Designing a minibinder against a DUF1573 domain-containing protein

The starting design is a 63-residue helical minibinder that rests mainly through its third and fourth helices on a DUF1573 domain-containing protein from Bacteroidota. Every structure and outcome here comes from computer prediction, not laboratory measurement.

Target sequence: MTPNSPISTGEGDAPVTPVGPTTNMTFDEMTFDFGTVNDGEKVRHAYKFKNTGNEPLIISNATGSCGCTVPQWPQDPIAPGATGEIMVEFDSKNKPGRQTKTVTITANTNPVTTRLTITGEVAGGAAVQ

Starting design: DYYYEYGLTPAEAARAIRRMLRAMGYSRREVRWVLNMARNNPKILYFYYKYFREEYERRRRAQ

Predicted complex (target, then binder):
């Protein structure tokens, strides 16, 4: 029978290696610095990627590090060589100062998680250029 | 609709995936991983159904 994994079962049911087809998701940039925005502005950015592997790319989930950071991702499998984007919206309301937020993507890649970063300054009533 | 394309409801496709993976020696944890990847997304579910059906049939032909 298949060898038992040395990893005990528990939180995070993901295997060490994804089951089924695996591929690669390559981003143009994984960090976006929005510069400075005023408190209450919403920042939207598209993180563009390409499926650089030889199998369909499947993105099963994307989650922001806070409720203020909301990702949207393609629902269909992405063919080898095809491109797509993760649209991320950051709501700066009541978040003055330096802000760094992440989006964690789960996909049939190795490793199964990929992190995107959105960062910048939120001015508390005075613009900073 | 996926039913017309594959002749299975989502529930039937999920059960078929489980049976094929277990018959091929995948652990219960590995089956759960696959089904969780497809949770609430029929497009992903039927992608995995087709993928593992082809793998399952390939293994039978190789004896």
């Amino acid at each position: 029978m298949t060898p038992n994994s040395p990893i005990s079962t528990g939180e995070g049911d993901a295997p060490v290696t994804p089951v089924g087809p695996t591929t690669n998701m390559t981003f143009d940039e994984m960090t976006f610095d929005f510069g400075t925005v005023n408190d209450g502005e919403k920042v939207r950015h598209a993180y563009k990627f390409k499926n650089t592997g030889n199998e369909p790319l499947i993105i099963s989930n994307a989650t922001g590090s806070c409720g203020c950071t909301v990702p949207q991702w393609p629902q269909d499998p992405i063919a080898p060589g095809a491109t797509g984007e993760i649209m991320v919206e950051f709501d700066s309301k009541n978040k003055p100062g330096r802000q760094t937020k992440t989006v964690t993507i789960t996909a049939n890649t190795n490793p199964v998680t990929t992190r995107l970063t959105i960062t910048g300054e939120v001015a508390g009533g005075a613009a900073v250029q | 609709d996926y039913y017309y394309e594959y002749g299975l409801t989502p529930a039937e496709a999920a059960r078929a995936i489980r049976r094929m993976l277990r018959a091929m020696g995948y652990s219960r944890r590995e089956v759960r991983w696959v089904l969780n990847m497809a949770r609430n997304n029929p497009k992903i579910l039927y992608f995995y159904y087709k993928y593992f059906r082809e793998e399952y049939e390939r293994r039978r032909r190789a004896q």

The site consists mostly of loops. Binder Tyr26, in a loop, joins Glu30, Trp33 and Val34 of helix 3 and Phe52 of helix 4 around target Val19. Binder Met37, Ile44, Phe47 and Tyr48 surround target Ile58, while binder Tyr51 covers target Gly20 and Pro21. Binder Asn41 hydrogen-bonds to the backbone of target Gln75, and binder Lys43 forms a salt bridge with target Asp76.

Each design makes substitutions in the current lead, initially the starting design, and is compared with it.

1. Q: What does E30A/F52L do? A: Predicted binding is greatly reduced, and the binder cannot be placed reliably. Binder Glu30 and Phe52 both lie against target Val19 in the current lead. The smaller replacements may leave that valine less covered, though their effects cannot be separated.

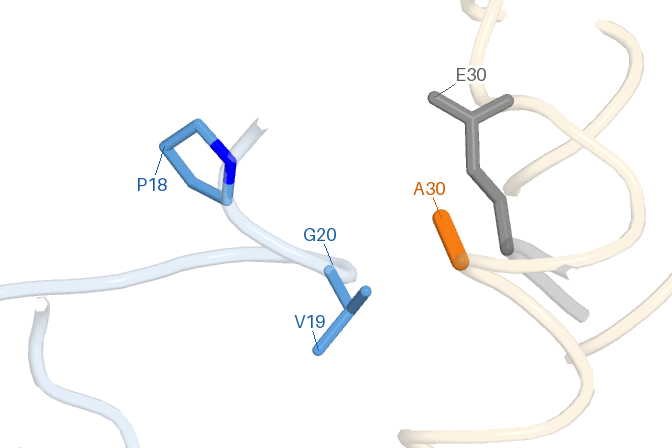
E30A near target Pro18, Val19 and Gly20, with the old side chain gray, the new one orange and target residues blue. These views use one predicted model apiece and draw its polar contacts as dashes; the description keeps to bonds found in a majority of the models.

2. Q: How does K43Q/I44F/Y48M, all in helix 4, fare? A: It is predicted to impair binding. Neutral binder Gln43 gives up the salt bridge to target Asp76 and touches Pro77 instead. Binder Phe44 keeps target Ile58 and adds Asn108, while binder Met48 trades target Ile58 for Pro21. The binder moves, and its Trp33 leaves target Pro18 and Val19, suggesting that this repacking disturbs helix 3.

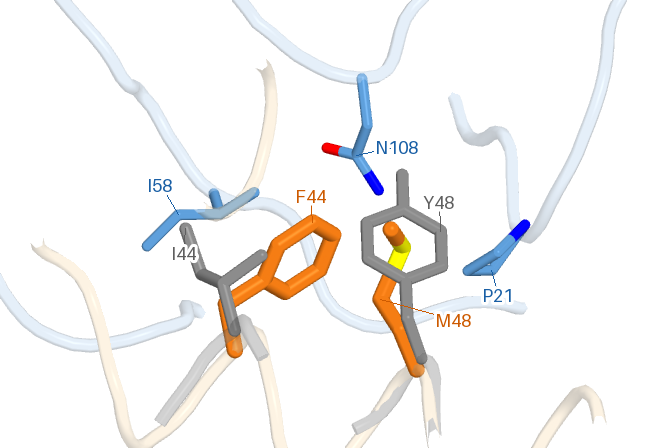
I44F/Y48M with target Pro21, Ile58 and Asn108, the old binder overlaid on the new pose.

3. Q: What follows from R32Y/F47K? A: Predicted binding is sharply reduced, with no dependable placement. Binder Arg32, in helix 3, has no consistent target contact, but binder Phe47 lies across target Pro21, Pro56 and Ile58. A charged lysine on that nonpolar patch is the likelier cause.

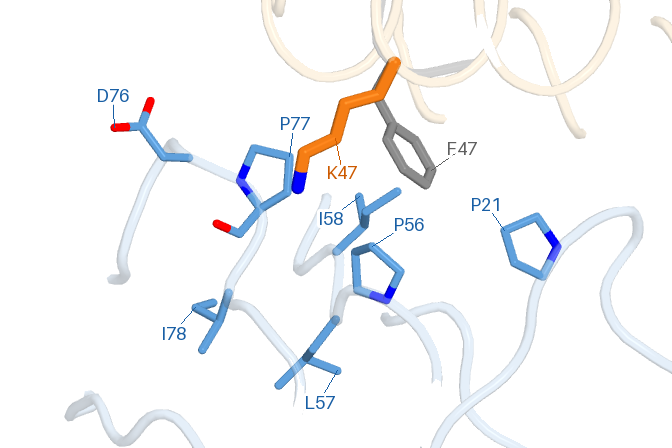
F47K overlaid on the earlier pose, near target Pro21, Pro56 and Ile58.

4. Q: What is the effect of G25V/M37L/I44Q? A: The trio is predicted to impair binding severely, leaving the placement uncertain. Binder Met37 and Ile44 both contact target Ile58 in the current lead, and branched leucine and polar glutamine may fit it less well. Binder Gly25 makes no regular target contact, but valine could strain its loop.

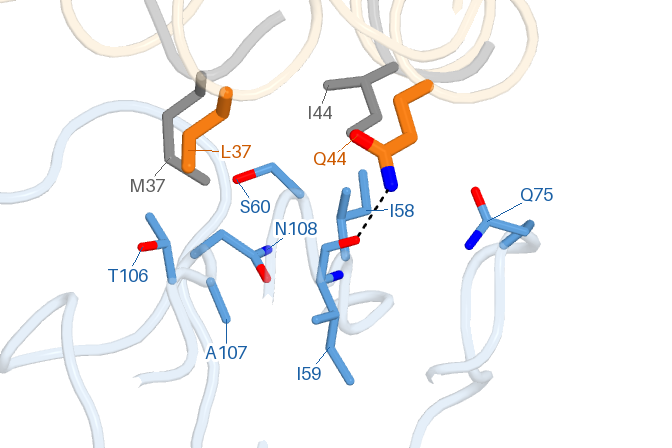
M37L/I44Q around target Ile58, Ser60, Ala107 and Asn108.

5. Q: How does R29T/E30R in helix 3 compare? A: Predicted binding is greatly reduced, and no trustworthy pose emerges. Binder Arg29 only grazes target Ile7 and Asp13, while binder Glu30 rests against target Val19. Removing a positive charge near the aspartate or placing a longer side chain beside the valine could be responsible.

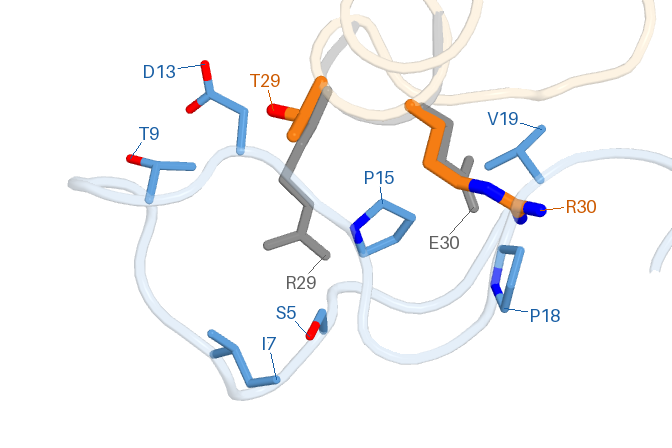
R29T/E30R overlaid on the earlier pose, near target Ile7, Asp13 and Val19.

6. Q: What happens with E30I/W33T? A: The pair is predicted to impair binding heavily, and the binder's position is unresolved. Binder Trp33 spans target Ala14, Pro15, Pro18 and Val19, an area that threonine is probably too small to cover. Replacing binder Glu30 beside target Val19 may also contribute.

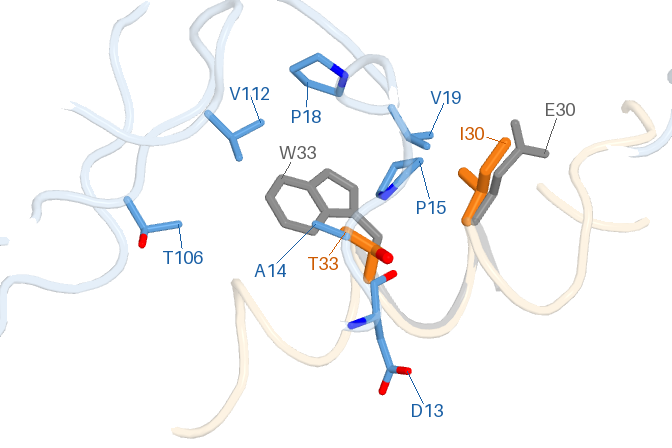
E30I/W33T overlaid on the earlier pose, near target Ala14, Pro15, Pro18 and Val19.

7. Q: What does Y26V/Y48L/Y51L do? A: Predicted binding is much reduced, without a credible pose. In the current lead, binder Tyr26 touches target Val19, binder Tyr48 meets target Ile58, and binder Tyr51 covers target Gly20 and Pro21. The replacements are nonpolar but smaller, so lost ring surface is a plausible explanation.

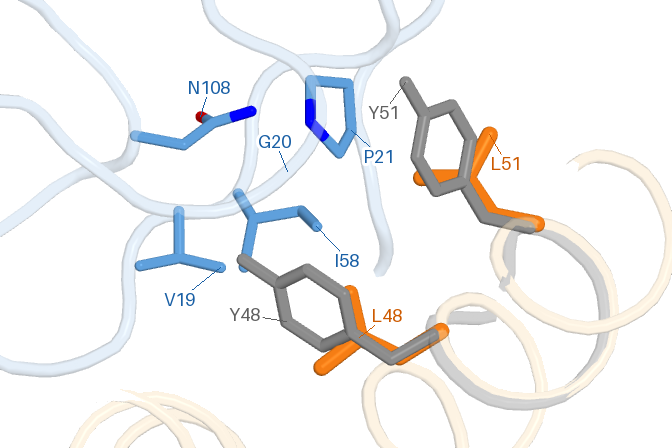
Y48L/Y51L overlaid on the earlier pose, near target Gly20, Pro21 and Ile58.

8. Q: How does W33Y/K43W/F47Y fare? A: Predicted binding is improved, and this design becomes the current lead. Binder Tyr33 keeps target Pro15, Pro18 and Val19, trades Ala14 for Val112, and hydrogen-bonds to the backbone of Ala107. Binder Trp43 exchanges the salt bridge for contact with target Pro56 and Pro77. Binder Tyr47 retains the phenylalanine's contacts and adds a hydrogen bond to target Glu55. Binder Arg29 and Glu30 also reach target Pro15, although binder Asn41 loses its bond to target Gln75. Flat rings against prolines, with hydroxyls finding polar partners, plausibly explain the joint gain.

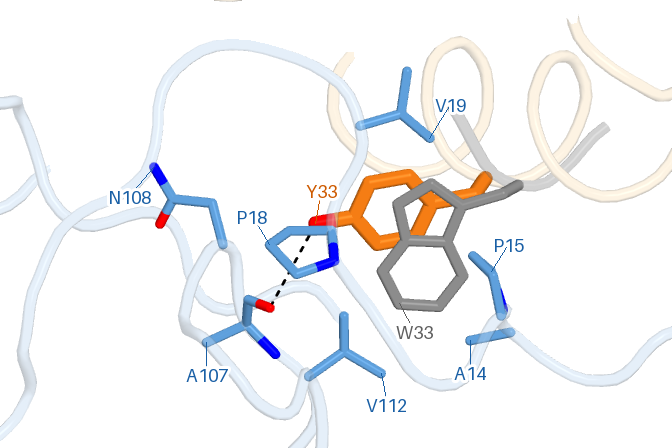
W33Y among target Pro15, Pro18, Val19, Ala107 and Val112.

9. Q: What follows from R29E/Y47F? A: It is predicted to impair binding. Binder Arg29 lies along target Asp13, Ala14 and Pro15, whereas glutamate brings a like charge close to that aspartate. Binder Phe47 keeps the ring contacts but cannot hydrogen-bond to target Glu55. Both repulsion and the missing bond may count.

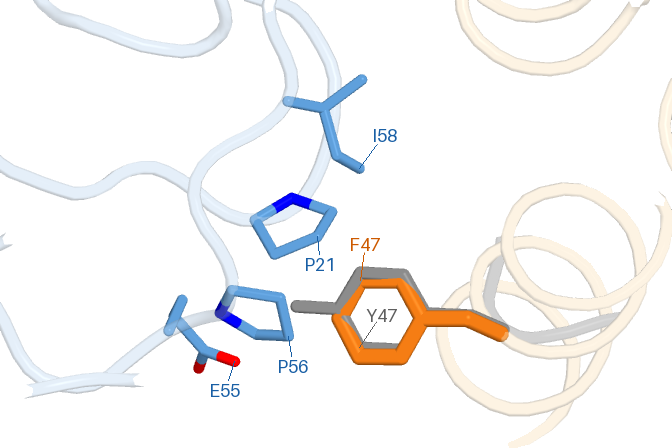
Y47F beside target Pro21, Glu55, Pro56 and Ile58.

10. Q: What is the effect of Y26R/R32E/Y48S? A: Predicted binding is greatly reduced, and no reliable complex is modelled. Binder Tyr26 covers target Val19 and binder Tyr48 covers target Pro21 and Ile58, surfaces probably ill suited to charged arginine or small serine. Binder Arg32 has no regular contact to lose.

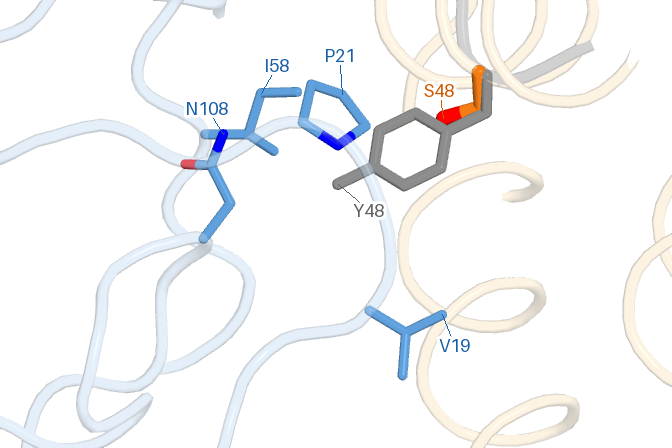
Y48S overlaid on the earlier pose, near target Pro21 and Ile58.

11. Q: How does Y33F/W43K/Y47F compare? A: Predicted binding is reduced. Without hydroxyls, binder Phe33 and Phe47 lose the hydrogen bonds to target Ala107 and Glu55, and the former also leaves target Pro15. Binder Lys43 regains the salt bridge to target Asp76 but gives up Pro56 and Pro77. The binder sits differently, and the restored bridge apparently does not offset these losses.

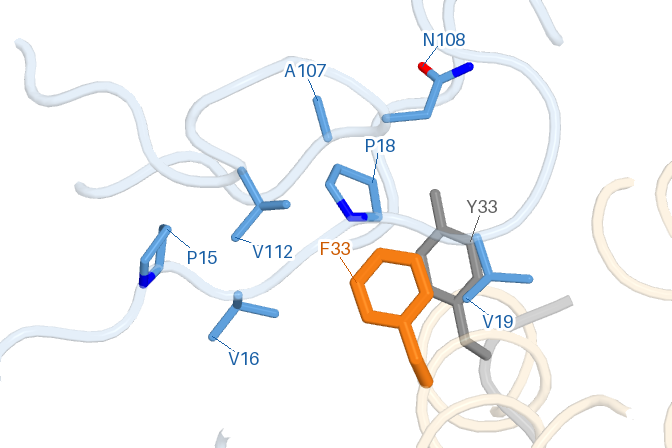
Y33F among target Pro15, Pro18, Val19 and Ala107.

12. Q: What happens with M37Q/Y51L? A: The pair is predicted to impair binding strongly. Binder Met37 touches target Ile58, Ser60, Ala107 and Asn108, but polar glutamine keeps only Ser60. Binder Leu51 holds target Pro21 and loses Gly20. Binder Tyr47 also loses its bond to target Glu55, suggesting that the disturbance spreads along helix 4.

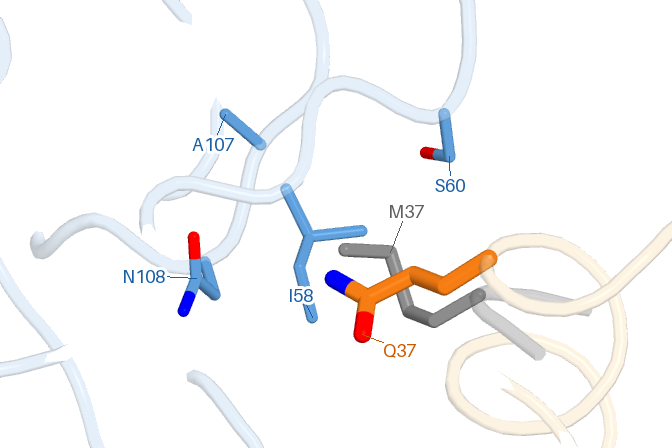
M37Q near target Ile58, Ser60, Ala107 and Asn108.

13. Q: What does A38G/P42E do? A: It is predicted to improve binding and is carried forward as the current lead. Neither binder position, in helices 3 and 4 respectively, contacts the target consistently before or after. However, binder Arg39, in the loop between them, gains a hydrogen bond to the backbone of target Ser60. Adding glycine and removing proline may let that loop adjust, but neither substitution is tested alone.

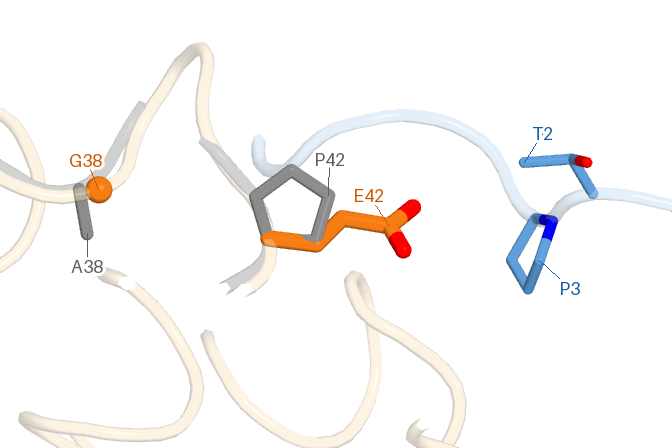
A38G/P42E with target Thr2 and Pro3, the old binder overlaid on the new pose.

14. Q: How does Y33W/G38A/Y47F fare? A: Predicted binding is greatly reduced by these returns to starting residues. Binder Trp33 loses target Pro15 and the bond to Ala107, and binder Phe47 loses the bond to target Glu55. Binder Ala38, like the glycine, makes no regular contact. Binder Arg29 and Glu30 also leave target Pro15. The two tyrosines again seem useful, although the third change clouds the comparison.

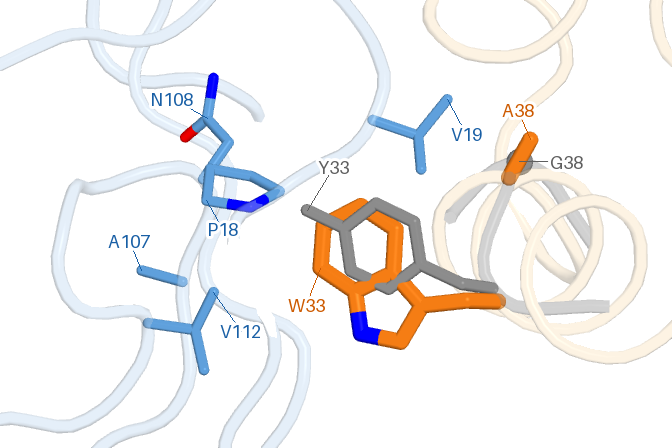
Y33W/G38A with target Pro18, Val19 and Ala107, the old binder overlaid on the new pose.

15. Q: What follows from Y26V/V34I/M37Q? A: It is predicted to impair binding severely. Binder Val26 still touches target Val19, but binder Ile34 loses it. Binder Gln37 abandons target Ile58, Ala107 and Asn108 for Ser60. The binder repositions, its Tyr33 leaving target Pro18 and Val19 to hydrogen-bond with Ser60. That polar gain seems a poor exchange for the nonpolar contacts.

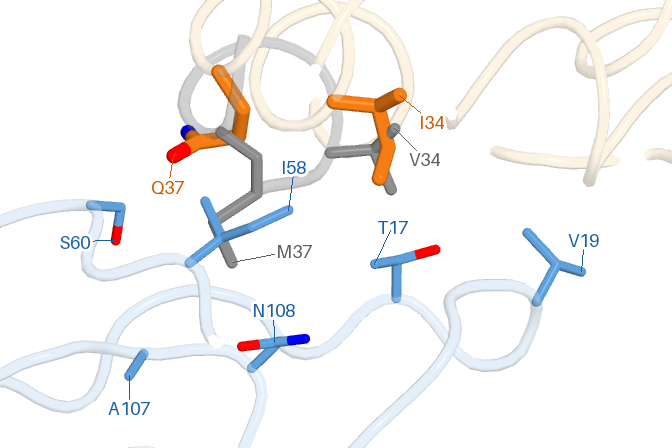
V34I/M37Q near target Val19, Ile58 and Ser60.

16. Q: What is the effect of R32K/M37I? A: Predicted binding is much reduced. Binder Lys32 loses the arginine's faint contact with target Glu11. Binder Ile37 keeps target Ile58 and Asn108 but trades Ala107 for Ser60. Binder Arg39 loses its bond to target Ser60, and binder Tyr47 leaves target Ile58. Both substitutions preserve chemical character, so side-chain shape may matter here.

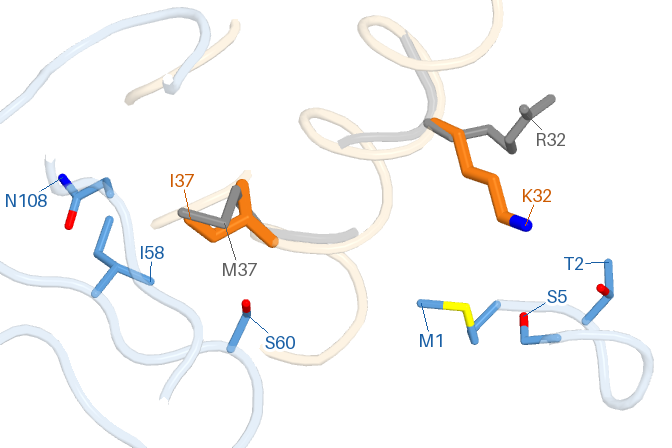
R32K/M37I with target Ile58, Ser60 and Asn108, the old binder overlaid on the new pose.

17. Q: How does R32L/W43K compare? A: The pair is predicted to impair binding greatly. Binder Leu32 no longer brushes target Glu11. Binder Lys43 keeps target Pro77 but loses Pro56, and this time forms no salt bridge. Binder Arg29 and Arg39 lose contacts too. The missing tryptophan ring may contribute, but the local changes do not fully explain so large a drop.

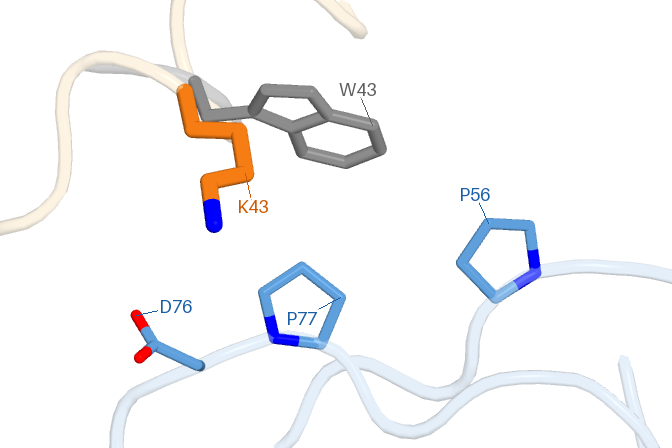
W43K near target Pro56, Asp76 and Pro77.

18. Q: What happens with R29E/R32E/M37Q? A: Predicted binding is sharply reduced. Binder Glu29 loses target Asp13, Ala14 and Pro15, and binder Glu32 loses the faint contact with target Glu11, consistent with repulsion from this acidic loop. Binder Gln37 stays against target Ile58 and hydrogen-bonds to its backbone and to Ser60, but leaves Ala107 and Asn108. The new bonds do not appear to compensate.

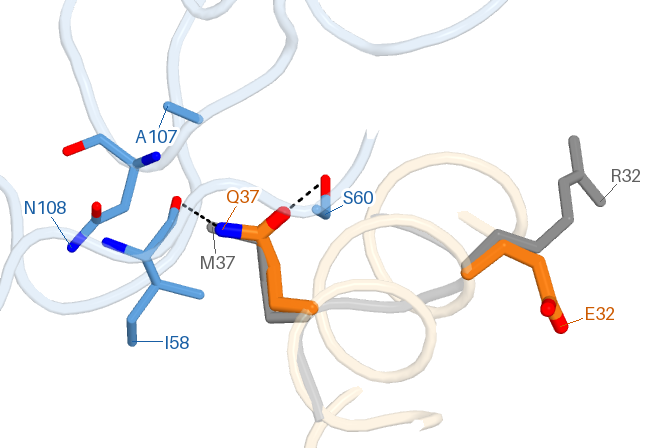
R32E/M37Q with target Ile58, Ser60, Ala107 and Asn108, the old binder overlaid on the new pose.

Design 13 is the best overall, carrying W33Y/A38G/P42E/K43W/F47Y. Its predicted binding is greatly improved over the start, and its interface is modelled with confidence.

Final design: DYYYEYGLTPAEAARAIRRMLRAMGYSRREVRYVLNMGRNNEWILYYYYKYFREEYERRRRAQ

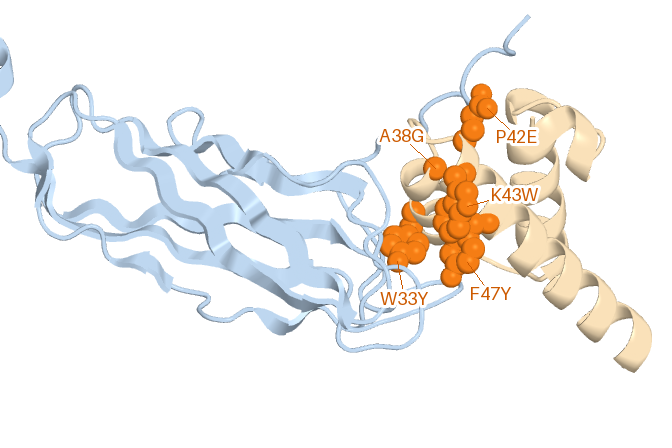
The final complex, with the target pale blue, the binder pale orange and side chains that differ from the start as orange spheres.

What does this target want from a binder? The predictions favor close nonpolar coverage of target Val19, Ile58 and the nearby prolines, with hydrogen bonds at the edges. On the binder, that means tyrosine at 33 and 47, whose hydroxyls reach the target's Ala107 backbone and Glu55 side chain, and tryptophan at 43 against target Pro56 and Pro77. Binder Met37, Ile44 and Tyr48 enclose target Ile58, while binder Tyr26, Glu30, Val34, Tyr51 and Phe52 cover the target's Val19 to Pro21 stretch. Binder Arg29 suits the acidic loop around target Asp13, and binder Gly38 with Glu42 may help Arg39 reach target Ser60.

The predictions disfavor shrinking the binder's interface rings, putting charges on the target's nonpolar patches, placing glutamate at binder 29 or 32, and replacing binder Met37, even with leucine or isoleucine. Because every design changes several residues, these preferences for individual positions remain inferences.